# Editing a minibinder against a Solanum F-box associated domain-containing protein

The target is an F-box associated domain-containing protein from Solanum.

Target sequence: MPSVCISGVIYQFAIIDDLSIVTFDVKSEKIEIIALWIALELVYYYRLIEVKGKLRVIDYRKWVSGYFDLWILEKTPKREWERQIIGVPSIWKTREPRFASFFMDRHGEIVFVVNLSRGDLCCLCYDVTRKSWRVLKIKGLPKGSNINGIYCYVESLVPFG

Starting binder: MREREFSEEEEEELKEAIIEAMKNMFEFMLRLMEYASNKKNKKLVKKVFISIFERLEKKVKKDPELLAEYDKIMARIKKV

Every structure and binding effect here is a computed prediction, with no experiment behind it.

## Design 1: R55H, K59Y

In the binder's second helix, Arg55 rests on target Ile16 and forms a salt bridge with Asp17. Binder Lys59 lies against target Asp17 and Leu40 and pairs with Asp18. Can R55H with K59Y be regarded as beneficial?

Result: No, predicted binding worsens, and the starting binder remains the baseline.

The new rings keep the packing but lose both salt bridges, although binder Lys58 picks up target Asp17. This acidic loop probably prefers positive partners.

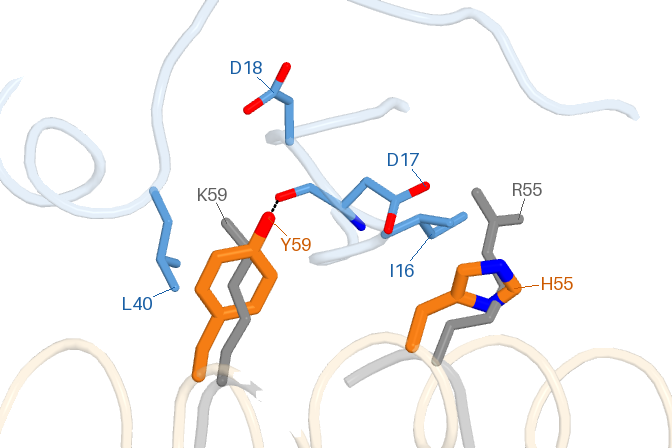
R55H and K59Y beside target Ile16, Asp17, Asp18 and Leu40, with old side chains gray, new ones orange and target residues blue. The close-ups each come from a single predicted structure, whose polar contacts are dashed; a bond that most other predictions lack is treated as absent in the text.

## Design 2: I52F, L56A

On the same helix, Ile52 touches target Ile16, and Leu56 touches target Ile15. Do I52F and L56A make binding tighter or looser?

Result: Tighter, by prediction. Both edits enter the baseline.

Phe52 spans target Ile16, Val22, Ile31 and Ile33. Ala56 keeps Ile15, adds Ile16 and forms a backbone hydrogen bond with it. Plausibly the ring fills a hydrophobic patch while alanine lets the helix approach.

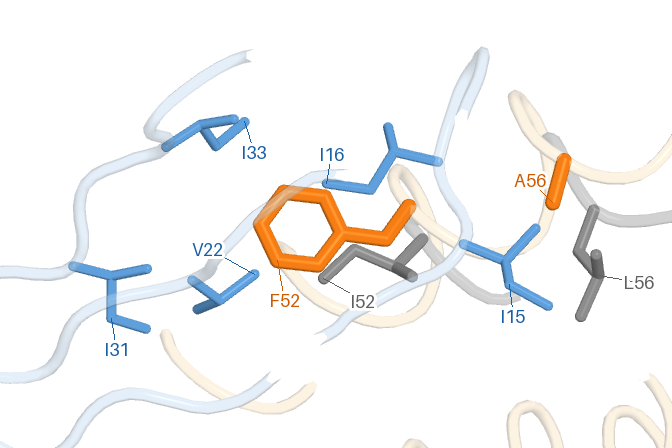
I52F and L56A with target Ile15, Ile16, Val22, Ile31 and Ile33.

## Design 3: S37R, R55H

Ser37, in a binder loop, hydrogen-bonds to target Glu29 through backbone and side chain. Arg55 pairs with target Asp17. Do S37R and R55H hurt or help?

Result: They hurt predicted binding badly.

The binder cannot be placed reliably, so new contacts are unknown. Disturbing polar anchors at both ends of the site may be too much.

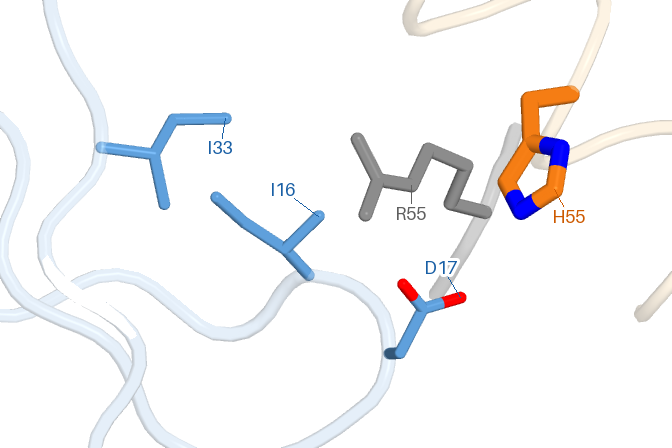
R55H laid onto the baseline's pose, near target Ile16, Asp17 and Ile33.

## Design 4: L32M, A36L

Leu32, in the first helix, rests on target Phe24; Ala36, in the following loop, grazes target Glu29. Suppose we introduce L32M and A36L. What happens?

Result: Binding would probably weaken sharply.

Both now touch target Phe24, and Met32 reaches Ile31, but the binder shifts and its Val48 leaves Ile31. The added bulk may displace it.

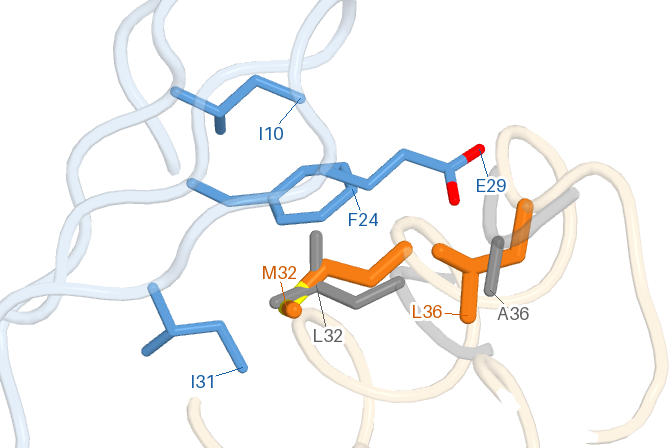
L32M and A36L with target Phe24, Glu29 and Ile31.

## Design 5: F28M, F52Y

Phe28, in the first helix, covers target Ile10, Gln12 and Val22; Phe52 covers the neighboring hydrophobic patch. F28M with F52Y: keep, cut or indifferent?

Result: Cut; computed binding is far worse.

No trustworthy pose emerges. Losing one ring and putting a hydroxyl on the other could each spoil nonpolar packing.

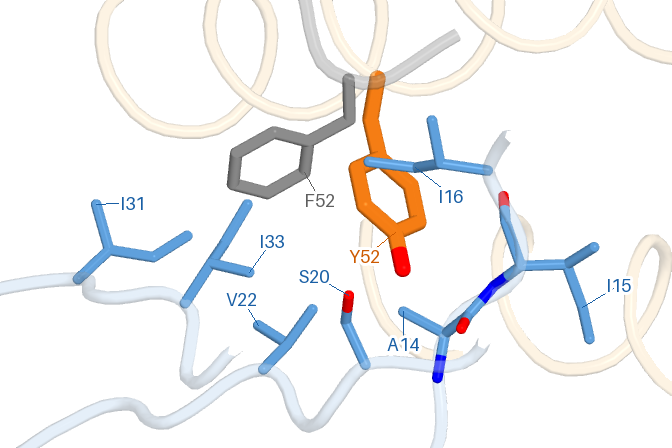
F52Y with target Ile16, Val22, Ile31 and Ile33.

## Design 6: F6M, R31T, F52V

Phe6, in the opening loop, skims target Tyr45. Arg31, in the first helix, hydrogen-bonds to target Ser3, and Phe52 occupies its patch. Are F6M, R31T and F52V beneficial?

Result: No, they are predicted to be highly detrimental.

Met6 and Thr31 make no lasting contact, and Val52 keeps only target Ile16. The Arg55 salt bridge and Ala56 hydrogen bond also go. Valine seems too short for the patch, though the losses are widespread.

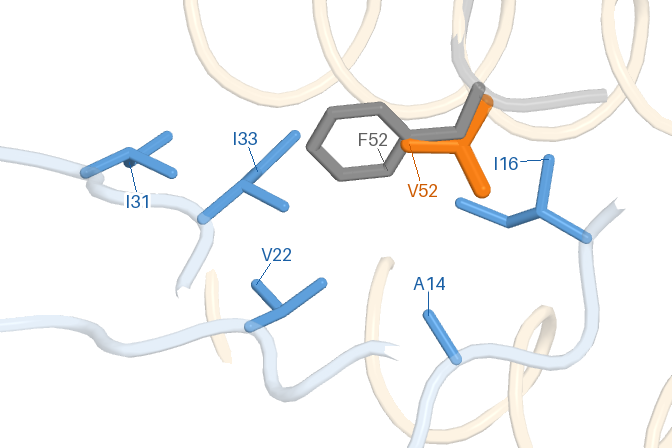
F52V with target Ile16, Val22, Ile31 and Ile33.

## Design 7: F6I, I18Q

Phe6 is marginal against target Tyr45, while Ile18, in the first helix, sits against target Leu40. Is binding tighter or looser with F6I and I18Q?

Result: Looser, in the prediction.

Ile6 has no stable partner, Gln18 hardly reaches target Leu40, and polar links from binder Asn24 and Arg55 disappear. A polar amide is probably a poor match for leucine.

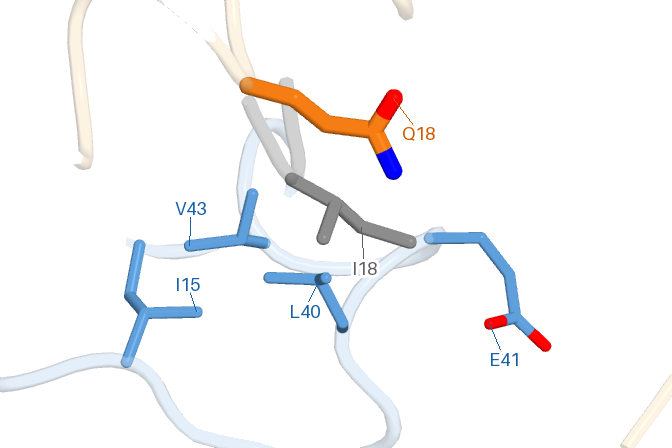
I18Q with target Ile15, Leu40, Glu41 and Val43.

## Design 8: R2K, L14Y, A21T

Arg2, in the opening loop, has no lasting partner. In the first helix, Leu14 touches target Tyr44 and Ala21 touches target Ile15. Do R2K, L14Y and A21T hurt or help?

Result: They help predicted binding, and all three join the baseline.

Tyr14 lies against target Tyr44 and Tyr45 and hydrogen-bonds to the latter. Thr21 keeps Ile15, Lys2 stays free, and Ala56 loses its hydrogen bond. The tyrosine is the likeliest contributor, though it is not tested alone.

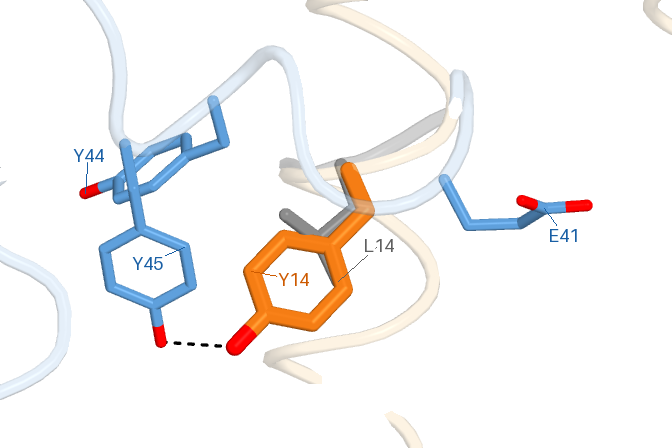
L14Y with target Glu41, Tyr44 and Tyr45.

## Design 9: A17W, M22D

In the first helix, Ala17 sits against target Tyr44 and Met22 brushes target Ile15. What would A17W and M22D do?

Result: Binding would probably be far weaker.

The binder's placement becomes uncertain. Tryptophan may not fit alanine's space, and aspartate brings charge toward a hydrophobic surface.

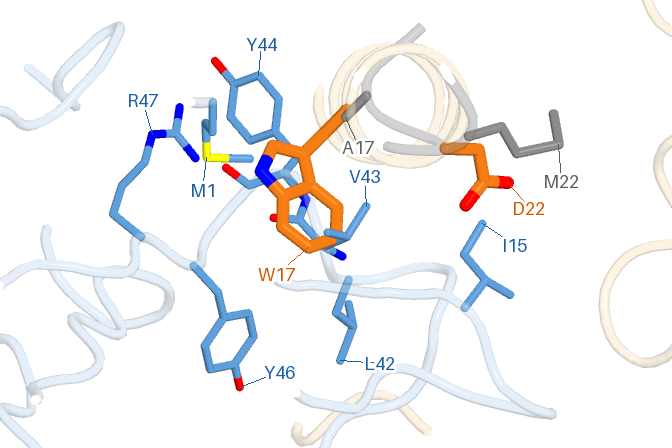
A17W and M22D laid onto the baseline's pose, near target Ile15, Val43 and Tyr44.

## Design 10: E13L, K59R

Glu13, in the first helix, touches and hydrogen-bonds to target Tyr44. Lys59 pairs with target Asp18. What is your call on E13L with K59R?

Result: Indifferent; computed binding is flat, so the baseline stands.

Leu13 keeps the packing without the hydrogen bond. Arg59 retains target Asp18 and adds a salt bridge to Glu41. The changes may cancel, or both may be minor.

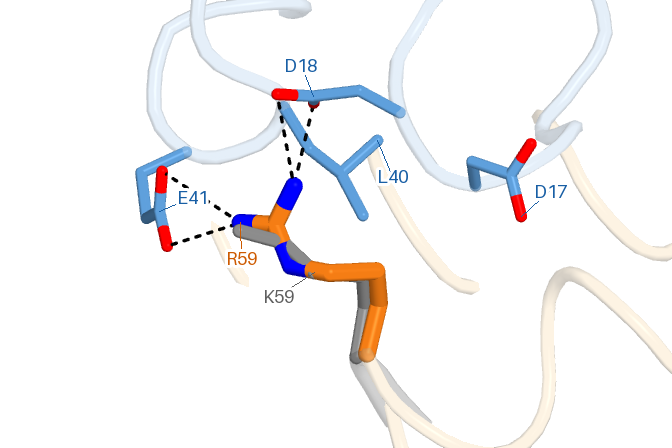
K59R with target Asp17, Asp18, Leu40 and Glu41.

## Design 11: E13L, L32A, F49L

Glu13 meets target Tyr44, Leu32 meets target Phe24, and Phe49, in the second helix, skims target Val22 and Ile31. Can E13L, L32A and F49L be called beneficial?

Result: No, they are predicted to be inconsequential.

Leu13 and Ala32 keep their partners, while Leu49 just reaches target Ile31. Small contacts come and go elsewhere. These positions appear forgiving.

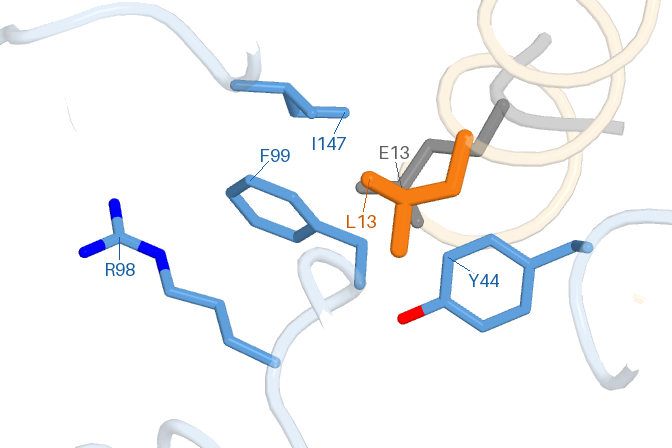
E13L with target Tyr44, Arg98, Phe99 and Ile147.

## Design 12: N41T, F52Y, A56L

In the second helix, Asn41 hydrogen-bonds to target Glu29, Phe52 fills its patch and Ala56 touches target Ile15. Do N41T, F52Y and A56L tighten or loosen binding?

Result: They loosen it greatly, by prediction.

Thr41 touches target Glu29 without a hydrogen bond, Tyr52 loses Ile31, and Leu56 keeps Ile15. Tyrosine at 52 again accompanies a large drop, suggesting that its hydroxyl is unwelcome, but the other edits could contribute.

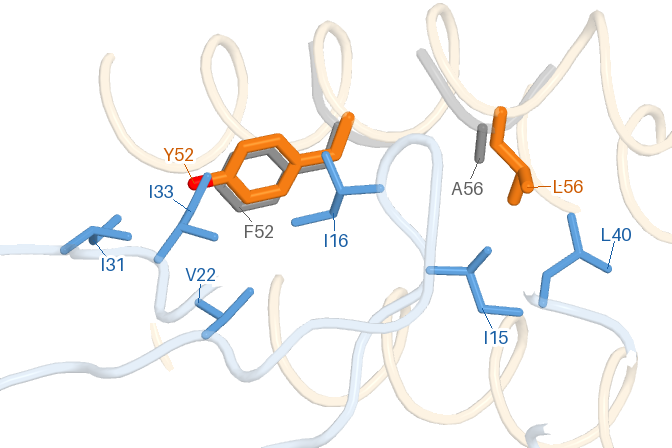
F52Y and A56L with target Ile15, Ile16, Val22, Ile31 and Ile33.

## Design 13: E13L, N24G, L32A

Asn24, in the first helix, hydrogen-bonds to target Met1 and Gln12. Glu13 and Leu32 meet target Tyr44 and Phe24. Do E13L, N24G and L32A hurt or help?

Result: Neither; predicted binding holds about level.

Gly24 gives up the hydrogen bonds, while Leu13 and Ala32 keep their packing. Binder Thr21 gains target Phe13 and Ala14, which may compensate.

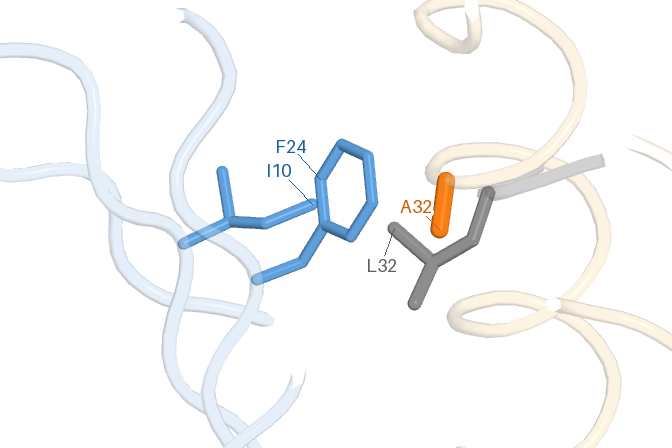
L32A with target Ile10 and Phe24.

## Design 14: F6M, V48A, F49A

Phe6 now has no stable partner. In the second helix, Val48 rests on target Ile31, and Phe49 skims that residue and Val22. What happens if we make F6M, V48A and F49A?

Result: Probably little change in binding.

Met6 and Ala49 make no lasting contact and Ala48 hardly touches, but binder Val45 takes up target Ile31. These side chains seem peripheral.

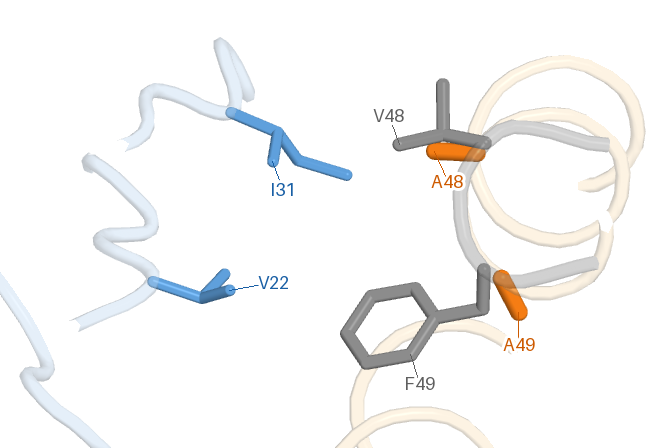
V48A and F49A with target Val22 and Ile31.

## Design 15: M25L, S37N

Met25, in the first helix, lies across target Ala14 and Ile15; Ser37 grips target Glu29. M25L with S37N: keep, cut or indifferent?

Result: Cut; modelled binding worsens greatly.

Leu25 loses target Ile15, and Asn37 loses the backbone hydrogen bond to Glu29. Binder Glu10 also nears the like-charged target Glu96. Methionine's reach and serine's compactness may both matter.

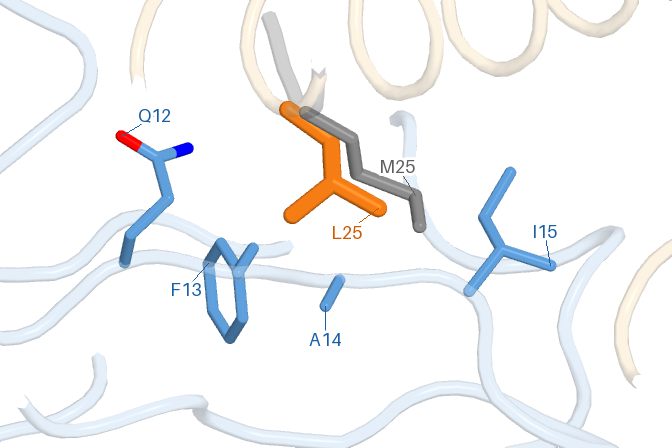
M25L with target Gln12, Phe13, Ala14 and Ile15.

## Design 16: Y14W, N24P

Tyr14 engages target Tyr44 and Tyr45, while Asn24 bonds to target Met1 and Gln12. Are Y14W and N24P beneficial?

Result: No, they are expected to be very detrimental.

No dependable pose is found. Since glycine was tolerated at 24, proline's disruption of the helix is a likelier cause than the missing asparagine. Tryptophan's bulk may also interfere.

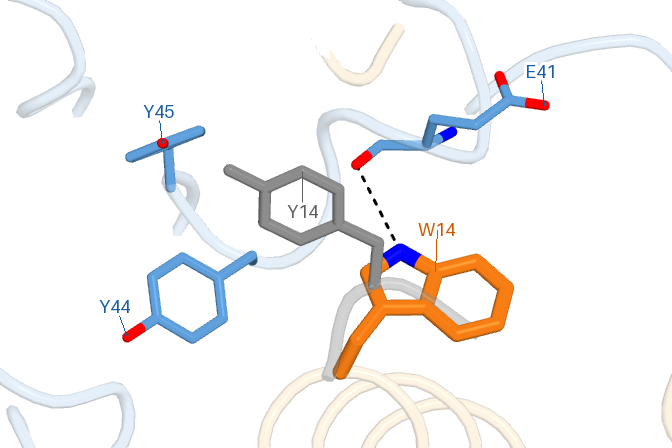
Y14W with target Glu41, Tyr44 and Tyr45.

## Design 17: A36V, F52L

Ala36 grazes target Glu29, and Phe52 spans target Ile16, Val22, Ile31 and Ile33. Is binding tighter or looser with A36V and F52L?

Result: Much looser, as computed.

Leu52 loses target Val22 and Ile31, while Val36 presses against Phe24 and Glu29. Ala56 regains its hydrogen bond, to no avail. An underfilled patch and a crowded loop would both fit earlier designs.

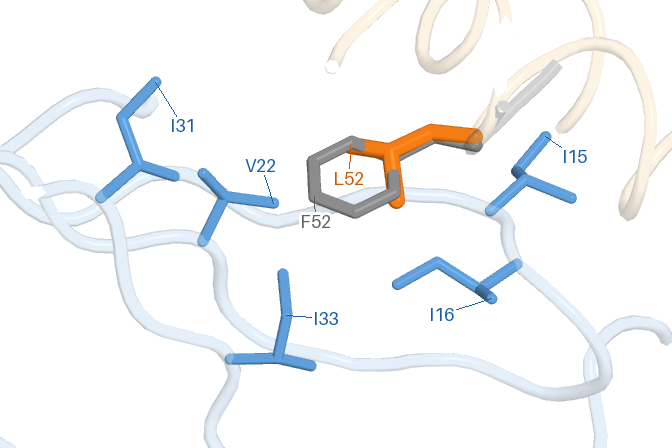
F52L with target Ile16, Val22, Ile31 and Ile33.

## Design 18: I18V, K59R, I77M

Ile18 touches target Leu40, Lys59 pairs with target Asp18, and Ile77, in the third helix, has no lasting target contact. Do I18V, K59R and I77M hurt or help?

Result: They hurt predicted binding.

Val18 keeps target Leu40, Arg59 adds Glu41 and Met77 stays clear. However, binder Tyr14 trades target Tyr44 and Tyr45 for Glu41. K59R was tolerated earlier, so the shorter valine may be what unsettles the helix.

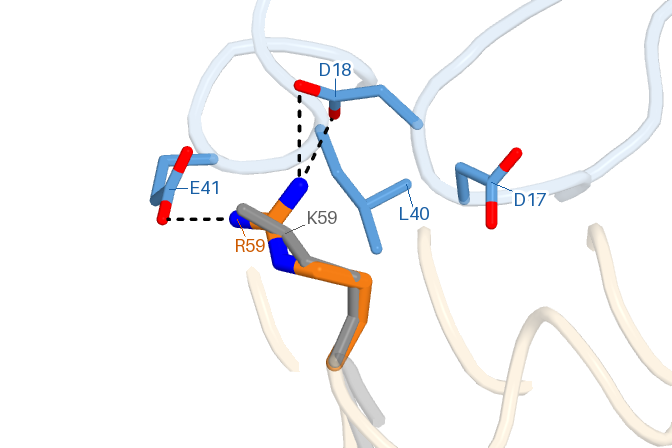
K59R with target Asp17, Asp18, Leu40 and Glu41.

## What the predictions favor

The best binder is Design 8, carrying R2K, L14Y, A21T, I52F and L56A. It is predicted to bind far better than the start, with a confidently modelled interface.

Final binder: MKEREFSEEEEEEYKEAIIETMKNMFEFMLRLMEYASNKKNKKLVKKVFISFFERAEKKVKKDPELLAEYDKIMARIKKV

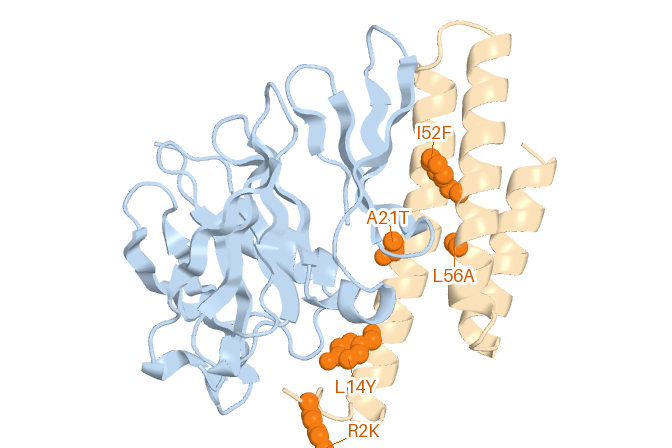
The final complex, with the target pale blue, the binder pale orange and side chains that differ from the start as orange spheres.

Edits always came in groups, so preferences at single positions are inferences. The predictions favor a hydrophobic center: binder Phe52 over target Ile16, Val22, Ile31 and Ile33, Phe28 over Ile10 and Val22, and Met25 across Ala14 and Ile15, with a small Ala56 nearby. Further along, they favor binder Ile18 against target Leu40 and Tyr14 against Tyr44 and Tyr45.

At the edges, they favor positive side chains at binder positions 55 and 59 for target Asp17 and Asp18, and compact hydrogen-bond donors, Ser37 and Asn41, for target Glu29. Binder positions 6, 13, 48 and 49 appear tolerant, as does alanine at 32.

They disfavor smaller or hydroxyl-bearing side chains at binder position 52, added bulk at 17, 36 and 37, a shorter or polar residue at 18, negative charge at 22, and proline within the first helix.